# Fitting a minibinder to a bacterial transcriptional regulator

Our target is a transcriptional regulator from bacteria, possibly just one domain of the full protein. The site we are looking at centers on a helix near the start of the chain, together with nearby loops and a strand.

Here is the target: MTTLKVGIAEPEEMKARSMRIGRGEEKPAPGEPTVWFASTESFARLLSASNRELLRIIHEQKPGSLDELARITGRATPNVSRTLKKMESFGLVRMEKGQGLKLVPKVIHDRVELVLPLIEPRKSKGTRK

And here is our starting binder, 87 residues long: SEREFVEELFDALLALFKEDKEIVERIKKEREIFRKKKLSSLKDLSSEFFPRLVRAFRLSVNVVGQSDKEFREKVARFRRKKKEYLQ

At the outset, the binder's L16 and F17 rest against target M19, and its D20 forms a salt bridge with target R23. Its third helix lays R52, A56 and L59 along the target helix.

Each trial mutates the baseline, meaning the best design so far, and is compared with it. Every structure here is modeled, and every verdict on binding is a prediction drawn from those models rather than a measurement.

## Trial 1: L59E

We begin with L59E, which is predicted to destabilize the complex severely. This third-helix leucine lies against target M14 and R17. Glutamate might seem a good partner for arginine, but the variant has no reliable pose, perhaps because the spot needs nonpolar packing.

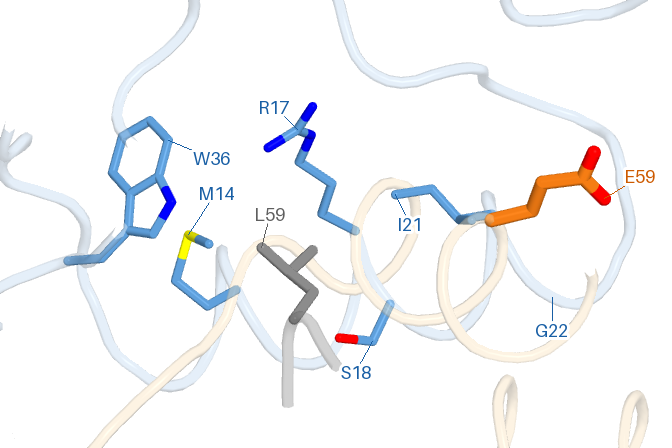
L59E overlaid on the baseline pose, with the old side chain gray, the new one orange, and target residues, including M14 and R17, blue. The close-ups each come from a single predicted structure, whose polar contacts are dashed; the text goes by what most predictions agree on, which may be fewer bonds.

## Trial 2: S60K

One residue along, S60K is predicted to destabilize the complex. Serine only grazes target S18, yet with lysine the binder's placement becomes uncertain. A long, charged side chain may be hard to accommodate here.

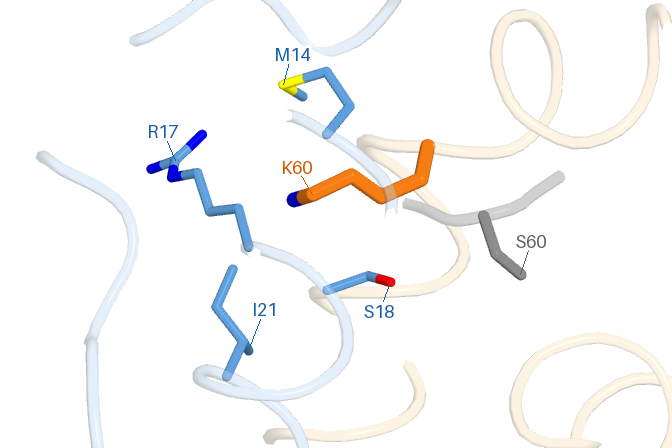
S60K near target M14, R17, S18 and I21.

## Trial 3: A56W

For A56W, the prediction is strong destabilization. The binder's alanine nestles against target S18 and I21. Tryptophan yields no dependable pose, plausibly because its rings cannot fit between the helices.

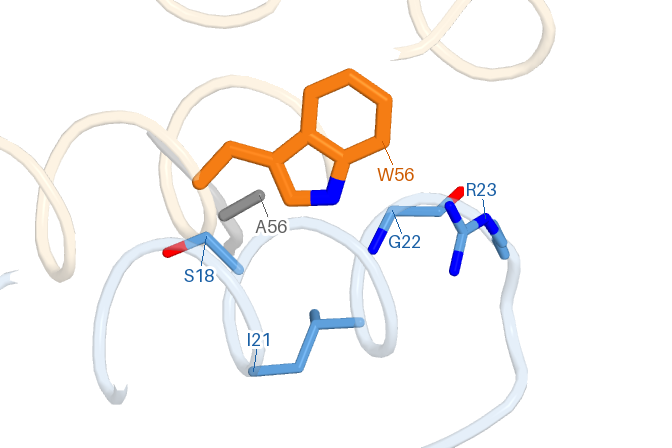
A56W beside target S18, I21, G22 and R23.

## Trial 4: D20L

Moving to the loop after the binder's first helix, D20L is predicted to destabilize the complex greatly. Leucine resembles aspartate in shape but cannot form its salt bridge with target R23, which may be why no clear binding arrangement emerges.

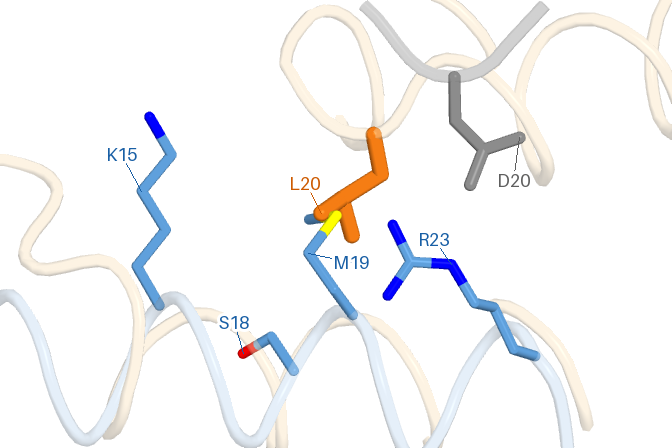
D20L overlaid on the baseline pose, near target M19 and R23.

## Trial 5: A56E+N62T

Together, A56E+N62T are predicted to destabilize the complex sharply. The first puts a charge where alanine meets target S18 and I21. The second replaces a loop asparagine that touches target V35 and hydrogen-bonds to the W36 backbone. The resulting pose is uncertain, and we cannot apportion the blame.

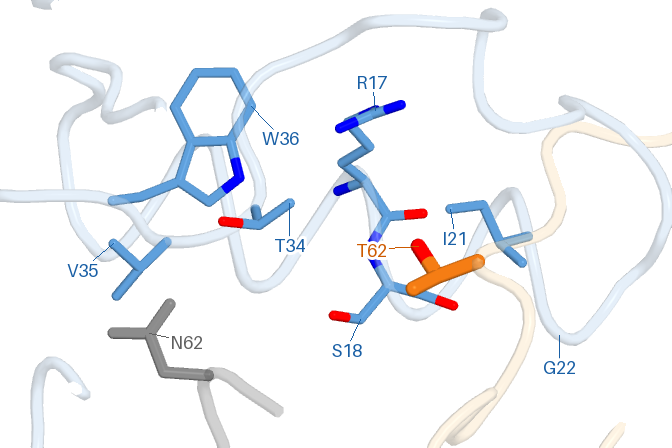
N62T overlaid on the baseline pose, near target T34, V35 and W36.

## Trial 6: A56S

What about A56S? It is predicted to destabilize the complex strongly, leaving no trustworthy pose. Serine adds only a hydroxyl, but burying that polar group beside target I21 could be costly.

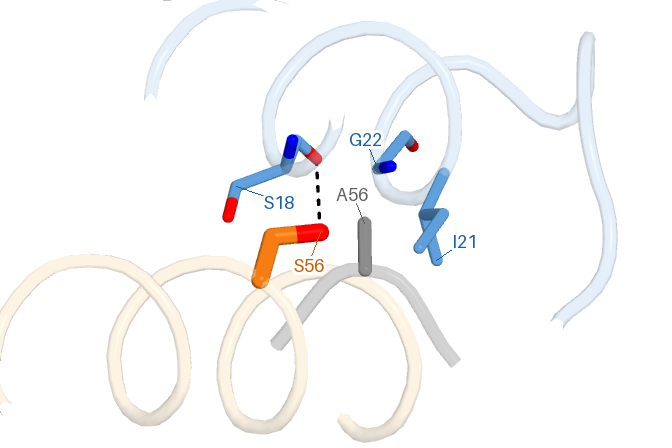
A56S with target S18, I21 and G22.

## Trial 7: D20W

D20W brings a large predicted loss of complex stability. Tryptophan offers a broad surface in exchange for the salt bridge to target R23, but the binder finds no convincing position. Bulk apparently cannot replace that pairing.

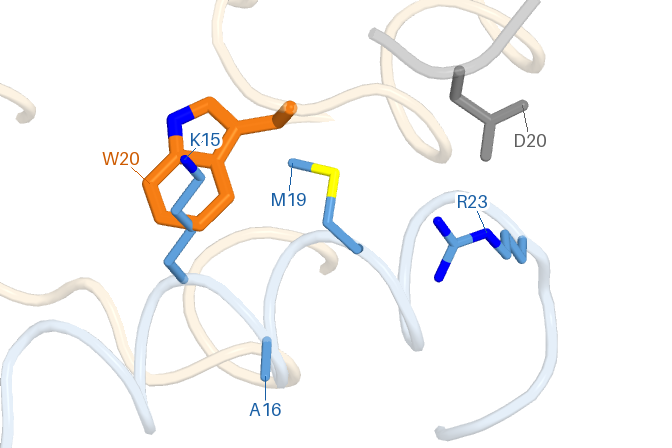
D20W overlaid on the baseline pose, near target K15, M19 and R23.

## Trial 8: D20M

At the same position, D20M is predicted to destabilize the complex heavily, and the pose is unresolved. Methionine is flexible, so poor fit is a less obvious explanation. Like leucine and tryptophan, it lacks a negative charge for target R23, a likely common cause.

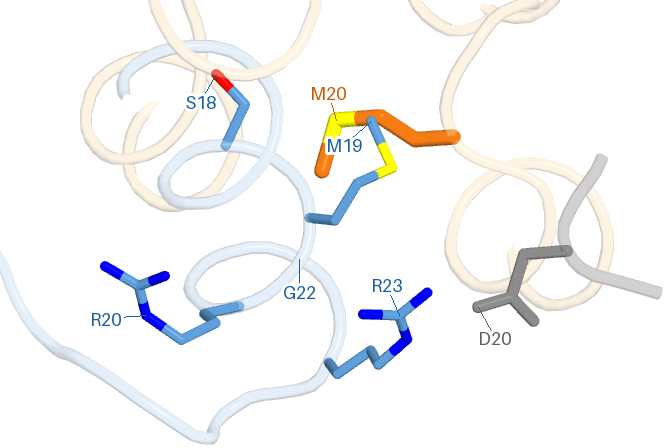
D20M overlaid on the baseline pose, near target M19, R20 and R23.

## Trial 9: R52I

Back on the third helix, R52I is predicted to destabilize the complex severely. Arginine stretches across target I21, G22 and G24 and hydrogen-bonds to the G22 backbone, at the end of the target helix. Isoleucine has neither that reach nor a side-chain donor, which may explain why its pose is unreliable.

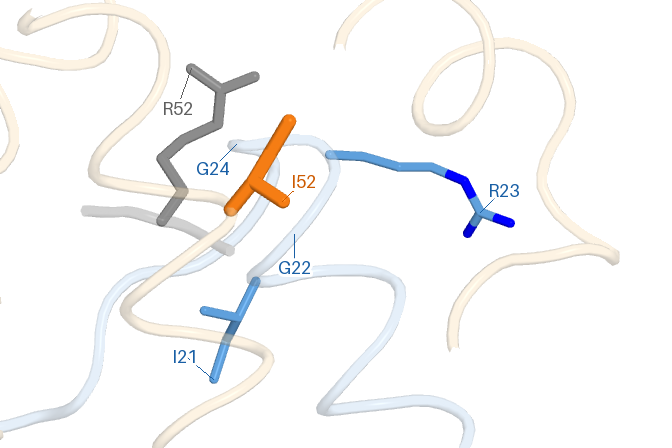
R52I overlaid on the baseline pose, near target I21, G22 and G24.

## Trial 10: A56G

With A56G, we get strong predicted destabilization and no secure placement. Glycine removes the methyl group that meets target S18 and I21, and it may also loosen the binder's helix.

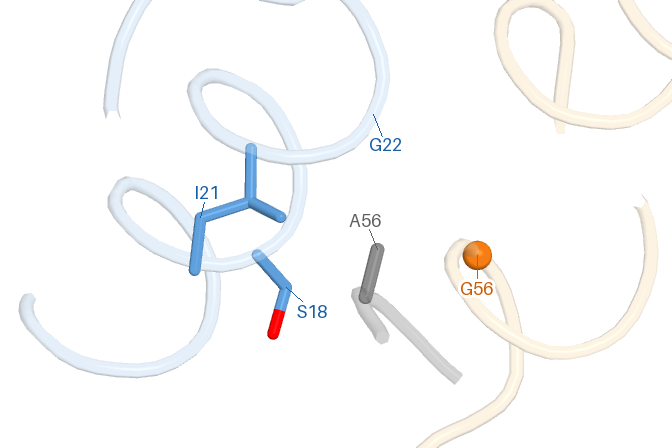
A56G overlaid on the baseline pose, near target S18, I21 and G22.

## Trial 11: A56T

A56T is predicted to leave the complex far less stable, again without a clear pose. Threonine's polar, branched side chain may crowd target S18 and I21. Taken together, the mutations here suggest a snug, alanine-sized space. Our baseline is still the starting design.

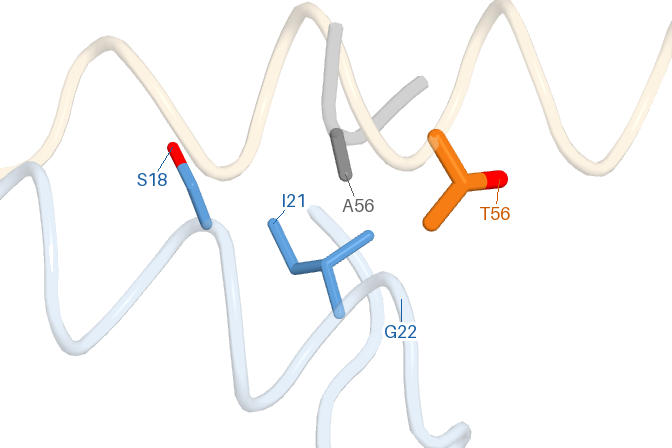
A56T overlaid on the baseline pose, near target S18, I21 and G22.

## Trial 12: F17W

On the first helix, F17W is predicted to stabilize the complex. Tryptophan keeps phenylalanine's contacts with target M19 and G22 and also reaches S18. Its larger ring plausibly covers more of the shallow surface around that glycine.

The pose shifts too, so the benefit may be spread out. Binder S60 gains a hydrogen bond to target S18, and binder N62 trades its contact with target V35 for a hydrogen bond to the S89 backbone. Binder L59 moves from target R17 to P28, while binder L16 leaves target M19. We carry F17W forward.

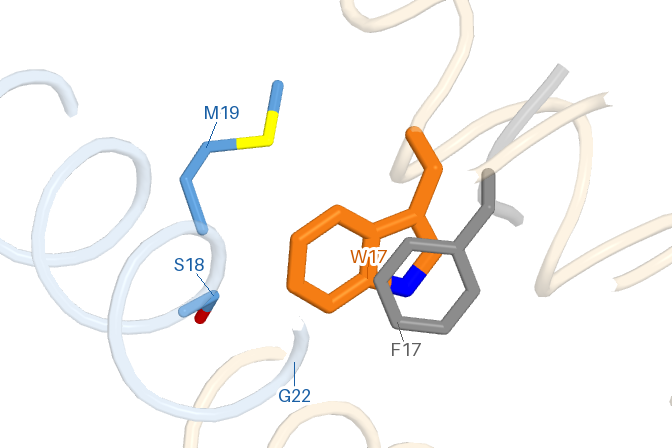
F17W against target S18, M19 and G22.

## Trial 13: D20E+L59V

The pair D20E+L59V is predicted to destabilize the complex greatly. Glutamate preserves the charge facing target R23 but lengthens the side chain, while valine shortens one that now touches target P28 and W36. Either could spoil the fit, and we have no reliable pose to consult.

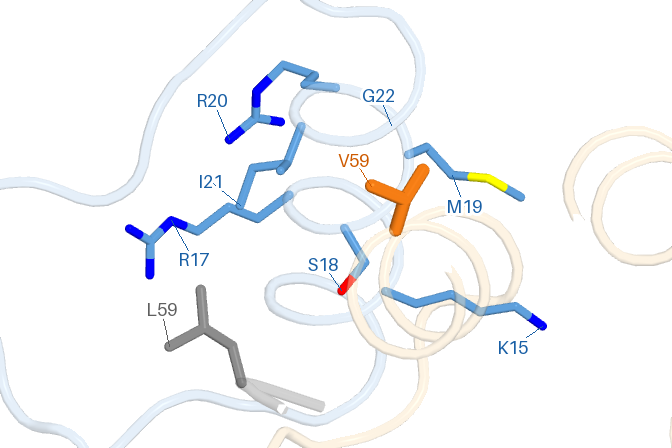
L59V overlaid on the baseline pose, near target R17, S18 and I21.

## Trial 14: I23L

In the binder's second helix, I23L is predicted to stabilize the complex. Isoleucine touches target G22 and R23; leucine keeps those and adds M19. Moving the branch point outward seems to suit this surface. Elsewhere, binder W17 gains a hydrogen bond to target S18, although binder R52 and L53 lose packing against target G22, and binder L59 against target P28. I23L joins the baseline.

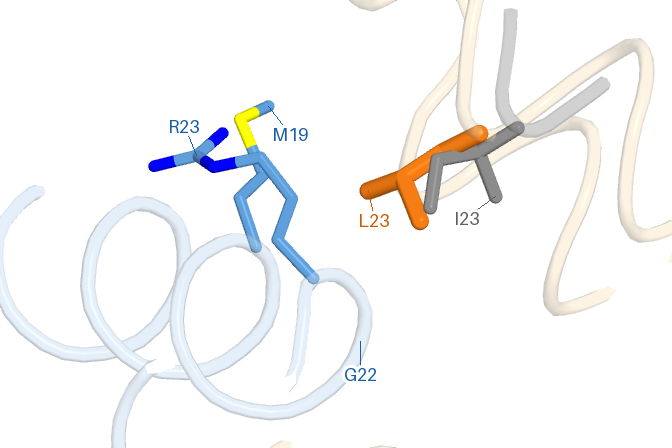
I23L against target M19, G22 and R23.

## Trial 15: V63A

Next comes V63A, with a predicted drop in complex stability. In the baseline, this loop valine sits among target P11, M14, W36, F37 and A38. Alanine retains only M14 and W36, and a new backbone hydrogen bond with W36 apparently cannot compensate. Binder R52 also loses its packing and hydrogen bond with target I21.

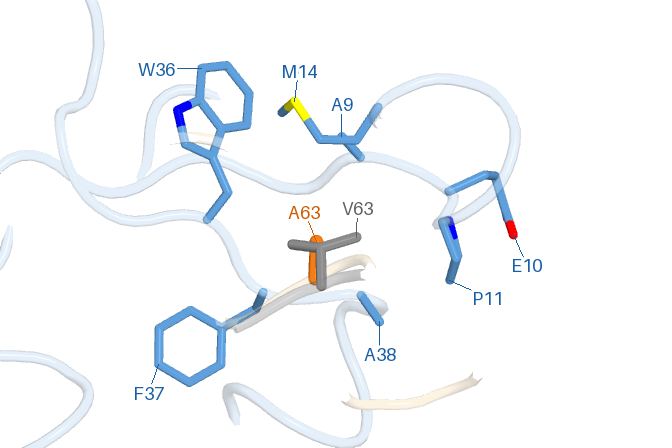
V63A among target P11, M14, W36, F37 and A38.

## Trial 16: V64I

Next door, V64I is predicted to destabilize the complex. Isoleucine keeps valine's contacts with target M14 and K15 and adds P11. However, binder D68 loses its salt bridge to target K15, and binder R52 its packing against target I21. The extra bulk may cost more elsewhere than it gains locally.

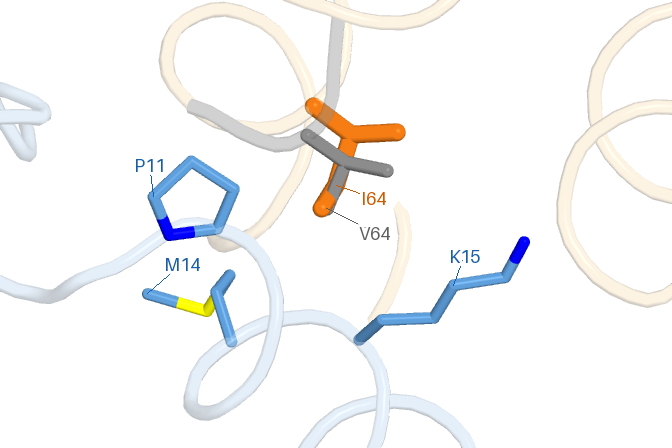
V64I beside target P11, M14 and K15.

## Trial 17: R55H+K83R

Combining R55H+K83R is predicted to stabilize the complex. On the third helix, R55 forms salt bridges with target E26 and E32, but sits near the positive target R17. Histidine keeps the packing against target I21 and P28 and hydrogen-bonds to E32, giving up the salt bridges while perhaps easing repulsion. On the fourth helix, R83 preserves lysine's salt bridge to target E88 and adds contact with K85.

Meanwhile, target S18 gains packing from binder L16 and a hydrogen bond from binder W17 to its backbone. Binder R52 loses its hydrogen bond to target I21, and binder Q87 its packing against target K97. We cannot credit either mutation alone, and both enter the baseline.

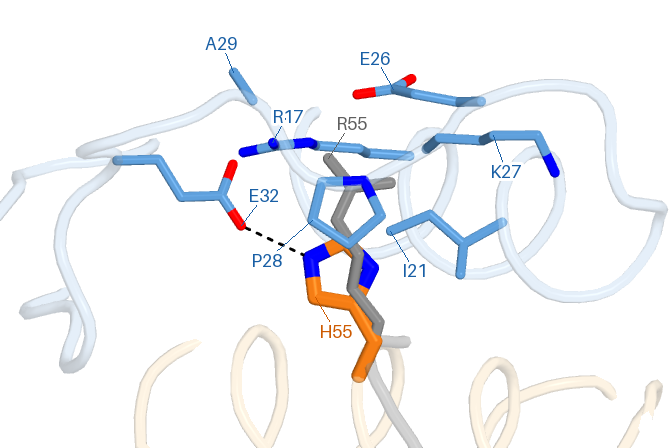
R55H with target R17, I21, E26, P28 and E32.

## Trial 18: V63A

On this updated baseline, V63A is predicted to destabilize the complex strongly. Of valine's cluster of target partners, alanine now touches only M14. Binder L16 and W17 lose their newly gained contacts with target S18, and binder L59 parts from target R17. The wider loss of packing may explain the heavier penalty this time.

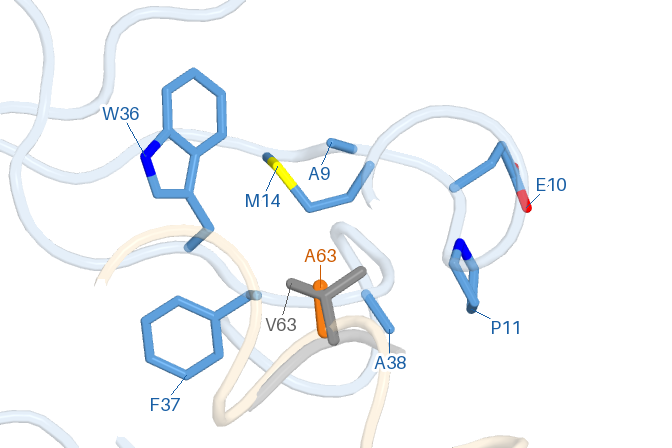
V63A with target P11, M14, W36, F37 and A38.

## Trial 19: V64L

For V64L, the prediction is a destabilized complex. Like isoleucine, leucine adds target P11 to M14 and K15. Binder E19 gains a salt bridge to target K15, and binder R52 a hydrogen bond to the target I21 backbone. But binder L16 and W17 lose their recent gains at target S18, and binder Q66 leaves target A38. Again, a larger residue here seems to disturb the fit elsewhere.

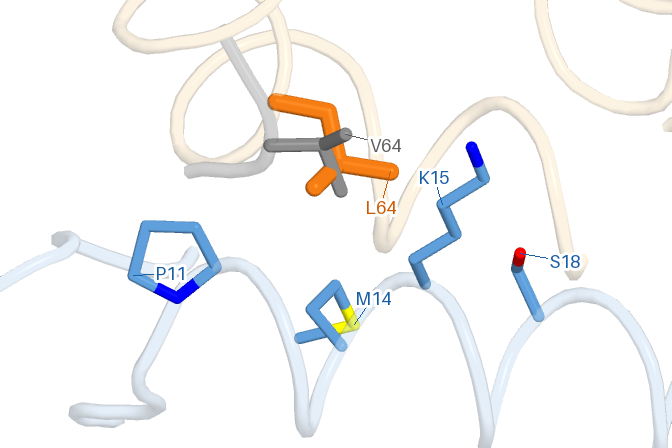
V64L beside target P11, M14 and K15.

## F17W+I23L+R55H+K83R: what this target wants

Our best design carries F17W+I23L+R55H+K83R. It is predicted to form a far more stable complex than the starting binder, with a confidently modeled interface.

Here is its sequence: SEREFVEELFDALLALWKEDKELVERIKKEREIFRKKKLSSLKDLSSEFFPRLVHAFRLSVNVVGQSDKEFREKVARFRRKKREYLQ

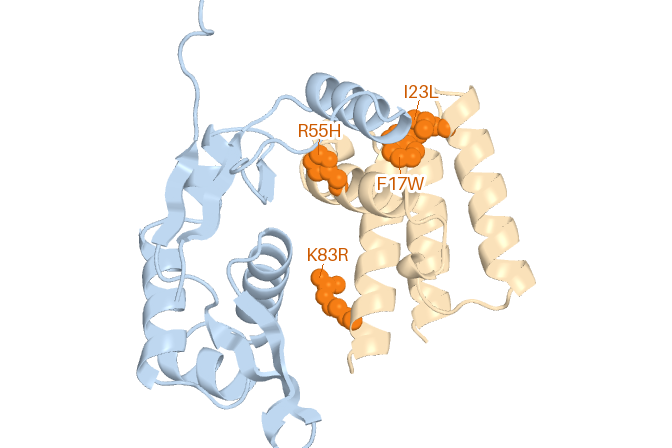
The whole final complex, with the target pale blue, the binder pale orange, and the side chains of F17W+I23L+R55H+K83R as orange spheres.

So what should we take home? The predictions favor close, largely nonpolar packing along the target helix from M14 to G22. On the binder, that means tryptophan at 17, offering both a broad ring and a hydrogen-bond donor, leucines at 23 and 59, and a small alanine at 56. In the following loop, valine at 63 fills the patch around target M14 and W36, and valine suffices at 64.

Around that core, they favor well-placed polar groups: aspartate at 20 for target R23, and arginine at 52 for the target G22 backbone. Histidine at 55 and arginine at 83, facing target E32 and E88 respectively, are supported only as a pair.

The predictions argue against removing the charge at binder position 20, replacing alanine at 56, or putting isoleucine at 52, glutamate at 59 or lysine at 60. They also discourage shrinking 63 or enlarging 64, where a new local contact can come with losses across the interface.